The target was a glutaredoxin family protein from Gammaproteobacteria. Its binding site centred on a helix, flanked by strands and loops.

Target sequence: MLPESHDRSRICVYTRPGCHLCELLIDELLPLIRGRLDLEVLNIDTRPDWTEKYGMRIPVVEYAGQTLCQYHLDAAAIRSVLRNLPGSQARRNVYTSPRL

Starting antibody Fv: VH: QVQLVQSGSEVKKPGASVKVSCKASGYNSEYATYSWVRQAPGQGLEWMGWIIVRFGLTKYGNNLQGRVTVTTDTSTATAYMEVRSLTSDDTAVYYCARSNDGFGSSDLDVWGQGTLVTVSS VL: DVVMTQSPLSLPVTLGQPASISCRSSQSLLDYFGESRLNWFQQRPGQSPRRLIYKASTLDSGVPDRFSGSGSGTTFTLKISRVEAEDVGIYYCMQNRHHRYTFGQGTKVEIK

Here is the predicted structure of the unmutated complex.
Amino acid sequence: MLPESHDRSRICVYTRPGCHLCELLIDELLPLIRGRLDLEVLNIDTRPDWTEKYGMRIPVVEYAGQTLCQYHLDAAAIRSVLRNLPGSQARRNVYTSPRL
Amino acid sequence: QVQLVQSGSEVKKPGASVKVSCKASGYNSEYATYSWVRQAPGQGLEWMGWIIVRFGLTKYGNNLQGRVTVTTDTSTATAYMEVRSLTSDDTAVYYCARSNDGFGSSDLDVWGQGTLVTVSS
Amino acid sequence: DVVMTQSPLSLPVTLGQPASISCRSSQSLLDYFGESRLNWFQQRPGQSPRRLIYKASTLDSGVPDRFSGSGSGTTFTLKISRVEAEDVGIYYCMQNRHHRYTFGQGTKVEIK
């Protein structure tokens, strides 16, 4: 019964199939997190509570139960998460966000 | 329920520009994305680009990216597509089509009636 | 860009008989949810295109159930179980998995 919000190995993106902005965000996110975090892409229309919570707000990026960004990728927020991963080694994989 | 009504046909000379409008009537979502598709006489469909209305974000086809600009005016629920430096190869019917990204799987599910642009010397 | 290849390009059919159109993509059309982002459009003479099928096999609202789509990944088929006179026109497949959308060449369906 414990919430999944403490899972620190994955990052979630709440989306809807066919959302243009969502696909742009995921395309930017994947190269930043590859090899560091597992990506979970969630269809909000599979659960009524997600449709209600996220329906007008997608895409939403969540990590460990907290919203990191919405609509557009916040590369600084992603890099901050990557630096603070449990057991991570300083500078093992340093990613520089592309200019947006 | 949603209708897309496009501006009328145009005759242009080479080197000119054309701007086609696409006005949405009926229900229209702030989460709309508009695509533009053209069809030269006797030819197939060519996607030109799309614009995400809410954020003004665009993507364009490879062959037209430098000459095509798509825009929107949210106050009038109108999308625009402009082609610059016209040549006779740009003679085509130009269509707008929409997606409502607030609902799944609506991409290109509603089309305008088309606008014929004829480029001749 | 993803190349979409249709076959045949011309399809004369007898009324009441089945018709089948193939579409192949040069890259996988599977999205992050495992759905194939492949669409079928019908363009009747003198009209705008009309979407018939999305996600490879899902019929759009108001489309007769004699139309069906199948396939996944890179290979797709549109079928008309019994061709009617109003089915004359050009049929296009289109991918919207990759941001620069591409259409197949079109298949002209005619009554012979």

Every structure and outcome described here was computed, and none was measured. Numbering runs sequentially along each chain. Antibody residues are marked VH or VL, and unmarked residues belong to the target.

The first candidate combined VH G102L with VL F33R. The CDR-H3 glycine had hydrogen-bonded to R16 through its backbone, while the CDR-L1 phenylalanine lay against P17, V41, L42 and N43. The modelled interface deteriorated sharply. No reliable binding mode emerged, perhaps because arginine suited this largely nonpolar patch poorly, or because leucine crowded the loop.

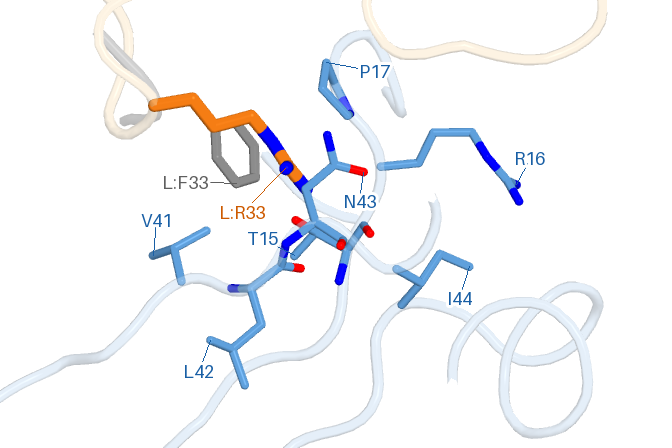
VL F33R near P17, V41, L42 and N43, with the old side chain gray, the new one orange and target residues blue. Throughout, dashed lines are the polar contacts of just the one model drawn; the description keeps to bonds found in a majority of the models.

Next came VH L57Y and VL Y32T. The leucine had grazed L21, L24 and H72; the tyrosine had covered I26, L30 and V41 and hydrogen-bonded to D27. The pair was predicted to impair binding severely, leaving the antibody's placement uncertain. Threonine probably could not span the tyrosine's contacts, although the bulkier VH residue may also have mattered.

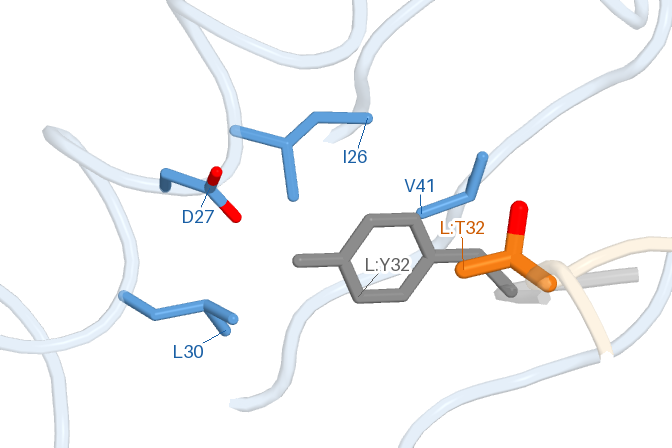
VL Y32T beside I26, D27, L30 and V41.

VH G102I and VL H99L replaced the glycine bonded to R16 and a CDR-L3 histidine resting on E23 and L24. Predicted binding was much poorer. The isoleucine touched L21 and formed a backbone hydrogen bond with H20, while the leucine kept only L24. Losing the R16 and E23 contacts may have outweighed these gains.

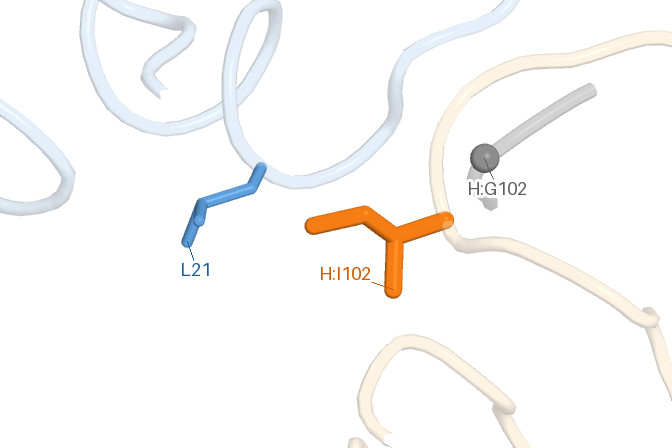
VH G102I near L21, with the earlier binder overlaid on the new pose.

VH G102A added just a methyl group to the same glycine, while VL Y32F removed the hydroxyl from the tyrosine bonded to D27. The modelled interface deteriorated. Alanine made no lasting contact, and phenylalanine retained I26 and V41 but lost D27 and L30. Either missing hydrogen bond could have contributed.

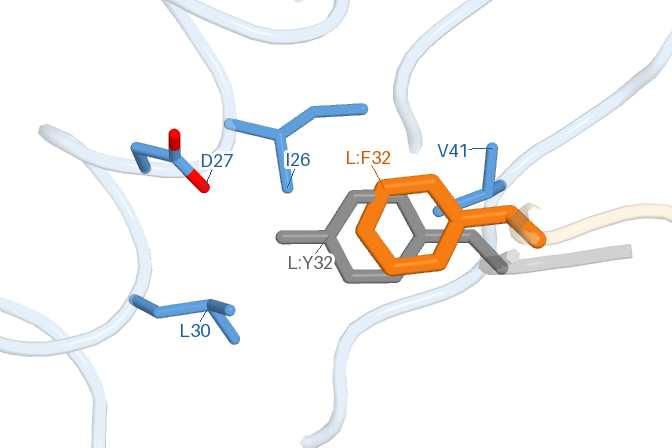
VL Y32F with I26, D27, L30 and V41.

VH W50F and VH D107Y altered a tryptophan packed against H20 and L24 and an aspartate hydrogen-bonded to H20. Predicted binding hardly changed. Phenylalanine kept H20, tyrosine met G18, and VH G104 and VH S106 gained backbone bonds to H20 and G18, respectively, possibly offsetting the losses.

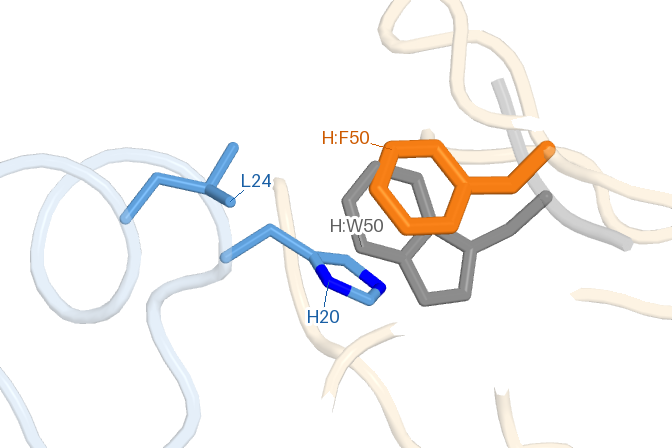
VH W50F beside H20 and L24.

Another candidate paired VH R54K, at an arginine that packed against and hydrogen-bonded to Y71, with VL F33D, at the ring over P17 and V41. The modelled interface deteriorated badly, and no dependable arrangement was found. Burying aspartate against nonpolar residues would be costly, and lysine lacks arginine's flat bonding group.

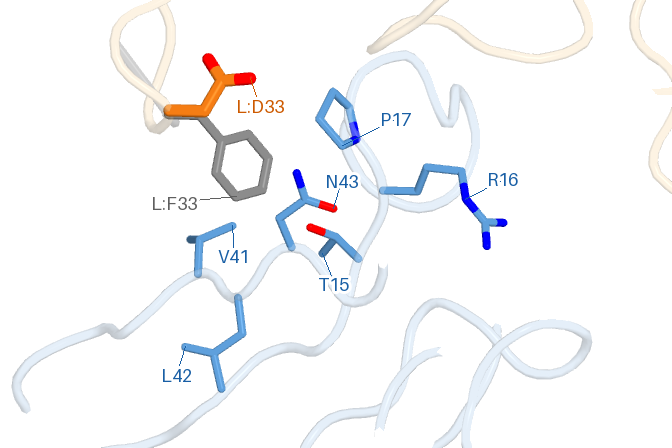
VL F33D overlaid on the earlier pose, near P17, V41, L42 and N43.

VH W50L and VH D107L put leucines at the two positions contacting H20. They were predicted to impair binding. The antibody shifted: VH L50 still touched H20, VH L107 had no steady partner, and VL H99 lost L24. Comparison with the aromatic pair suggested that rings served better at one or both positions.

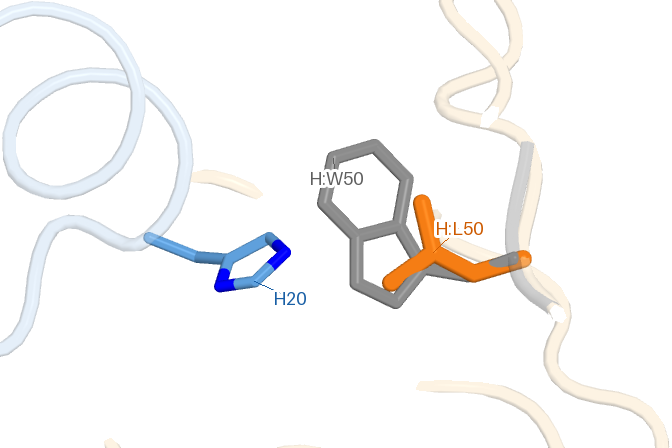
VH W50L near H20, with the earlier binder overlaid on the new pose.

VH G56R and VL E35R, in CDR-H2 and CDR-L1, changed residues with no steady target contact. The modelled interface improved, making this the best design so far. Neither arginine made a lasting contact, but VH E30 reached M56, and VH Y31 gained L21 and a bond to the backbone of I58. The effect seemed indirect, perhaps arising from loop shape or from added positive charge suiting the acidic helix.

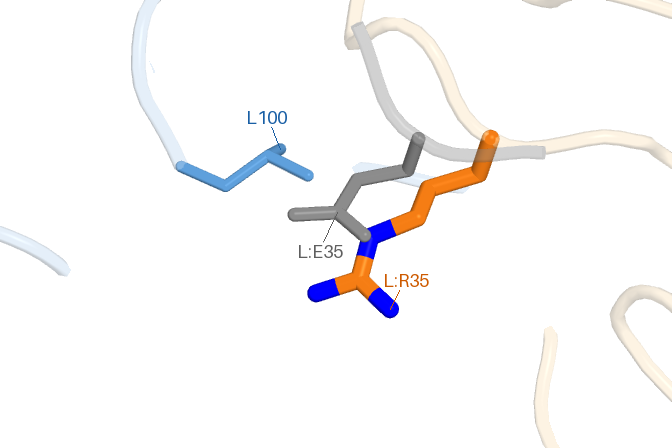
VL E35R with the target's L100.

On that background came VH Y31T and VH F55L. The tyrosine had packed against L21 and I58 and bonded to the backbones of M56 and I58; the phenylalanine had touched L21, Y71 and H72. The mutations were predicted to improve binding, and both were carried forward. Threonine only brushed M56 and leucine kept just Y71, but VH R54 now packed against M56, VH L57 against H72 and VL D31 against E23. Smaller side chains may have let the antibody settle differently.

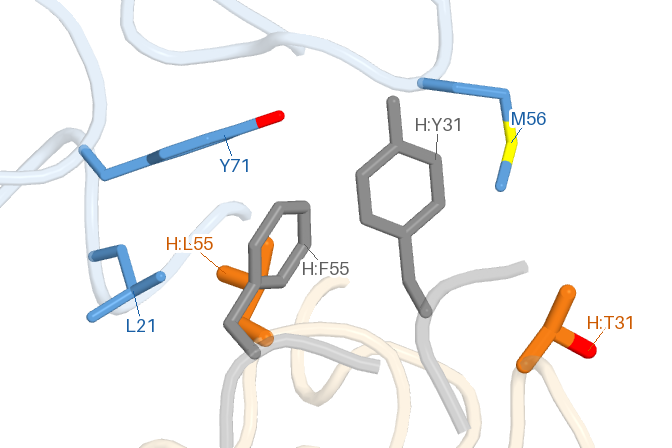
VH Y31T and VH F55L among L21, M56 and Y71.

VH F103Y and VL R37K modified a ring that skimmed P17 and G18 and an arginine now lying against G18. Relative to the best design so far, the modelled interface deteriorated. Tyrosine reached I58 and bonded to the backbone of G55, and lysine formed a salt bridge with E23. These additions did not explain the result, though VH R54 lost its packing on M56.

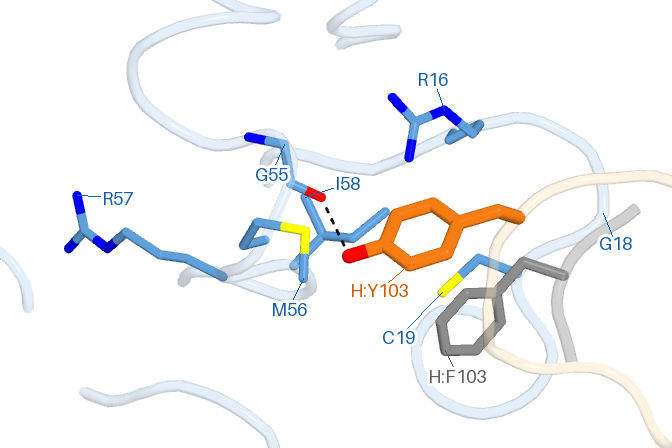
VH F103Y near G18, G55 and I58.

VH F103Y was then combined with VH T31D, at the threonine brushing M56. This candidate was predicted to impair binding. Aspartate still only brushed M56, while tyrosine packed against C19 and I58. Suspicion fell on the shared tyrosine, although it was never tested alone.

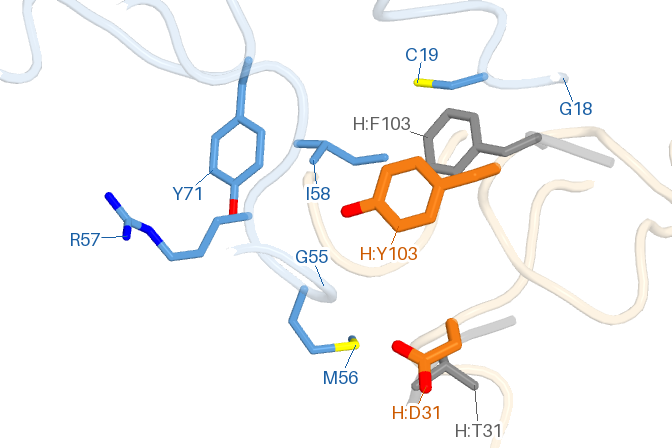
VH F103Y and VH T31D near C19, M56 and I58.

VH L55F restored the original ring at the position touching Y71, alongside VL N96K, at an asparagine whose backbone bonded to H20. Predicted binding suffered greatly. Phenylalanine regained L21 and H72, but lysine barely reached H20 and E23, and VL D31 and VL Y32 both lost E23. Either mutation may have disturbed how VL sat on the helix.

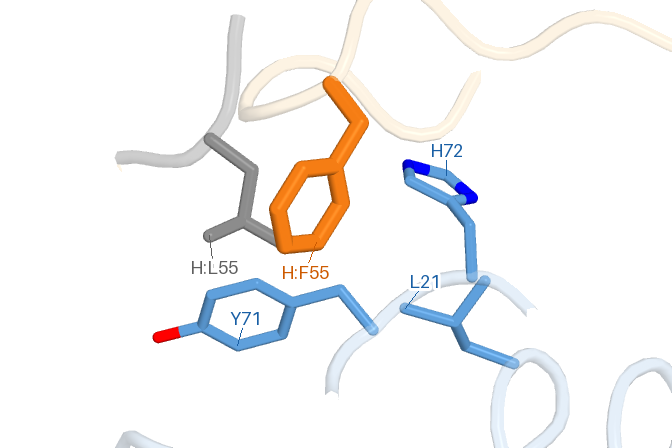
VH L55F with L21, Y71 and H72.

VL R37V and VL H99V replaced the residues lying against G18 and L24, respectively. The modelled interface held roughly steady, and the mutations were not kept. VL V37 had no stable contact, while VL V99 retained L24, suggesting that neither original side chain was essential in this design.

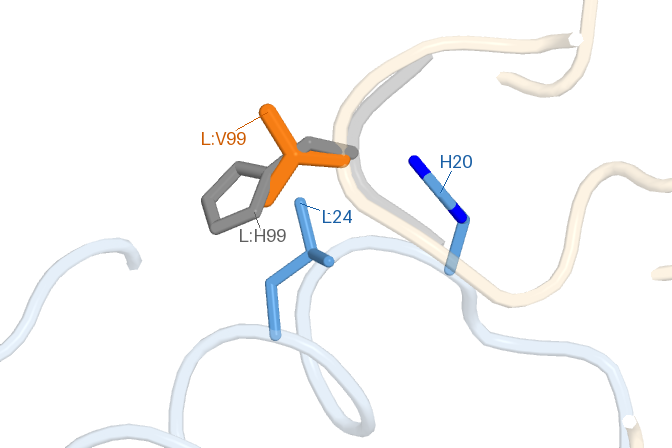
VL H99V beside H20 and L24.

VH R54W and VH L55I changed the arginine that packed against M56 and bonded to its backbone, and the leucine on Y71. The pair was predicted to impair binding. Tryptophan still covered M56 but bonded to Y71 instead, and isoleucine kept Y71. The lost backbone bond or positive charge was a plausible cause, as was isoleucine's different branching.

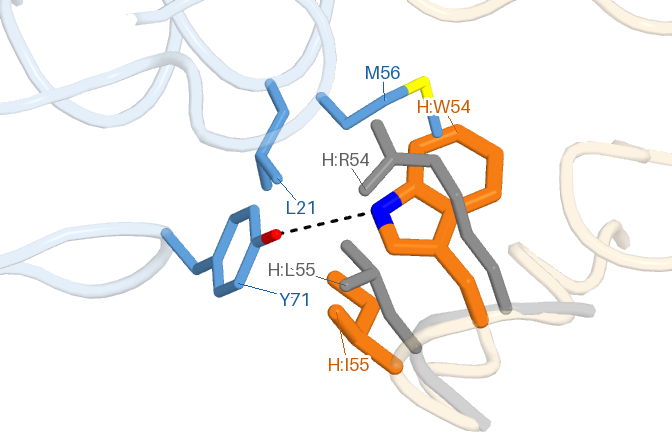
VH R54W and VH L55I near L21, M56 and Y71.

VH G102A was also tried with VL F33L. The glycine had grazed G18, while the phenylalanine spanned T15, R16, P17, V41 and N43. The modelled interface deteriorated steeply. Alanine lacked a steady contact; leucine lost T15 and gained P98. So small a change in contacts hardly explained the decline, which may have reflected a need for the flat ring or for glycine's flexibility.

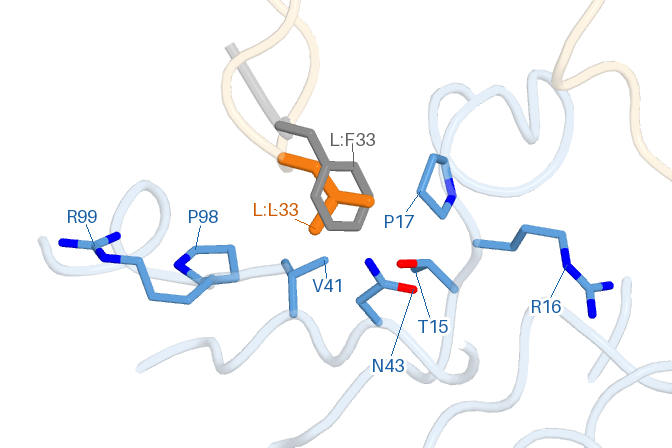
VL F33L with T15, R16, P17, V41, N43 and P98.

The best design overall carried VH Y31T, VH F55L, VH G56R and VL E35R. It was predicted to bind far better than the starting antibody, with a confidently modelled interface.

Final Fv: VH: QVQLVQSGSEVKKPGASVKVSCKASGYNSETATYSWVRQAPGQGLEWMGWIIVRLRLTKYGNNLQGRVTVTTDTSTATAYMEVRSLTSDDTAVYYCARSNDGFGSSDLDVWGQGTLVTVSS VL: DVVMTQSPLSLPVTLGQPASISCRSSQSLLDYFGRSRLNWFQQRPGQSPRRLIYKASTLDSGVPDRFSGSGSGTTFTLKISRVEAEDVGIYYCMQNRHHRYTFGQGTKVEIK

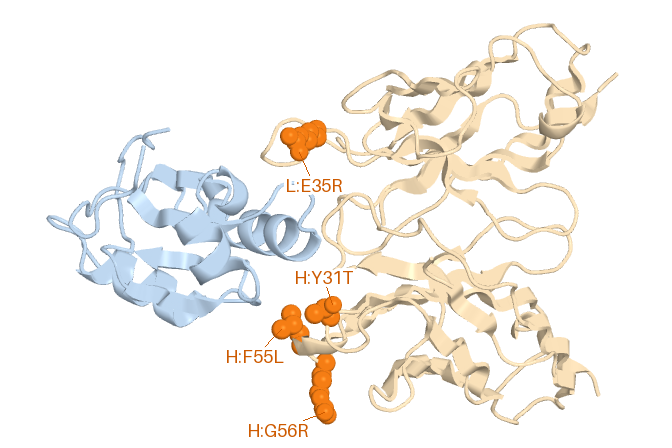
The final complex, with the target pale blue, the binder pale orange and the mutated side chains as orange spheres.

Because mutations came in pairs, preferences at single positions remained inferences. The predictions favored two aromatic anchors in CDR-L1: VL Y32 across E23, I26 and L30 with a hydrogen bond to D27, and VL F33 on the patch around P17 and V41. Along the helix, they favored a design with backbone bonds from VL N96 and VL H98 to H20, rings at VH W50 and VL Y101 against that histidine, and VL R97 pairing with E23 and D27. Beside it, VH I52, VH L55 and VH L57 supplied aliphatic cover for L21, Y71 and H72, while VH R54 held M56.

The predictions also favored a small residue at VH 31 and arginines at VH 56 and VL 35, the latter finally resting on P17, while valines were tolerated at VL 37 and VL 99. They argued against replacing either CDR-L1 anchor, especially putting charge at VL 33, against adding a side chain at VH G102, and against tyrosine at VH 103.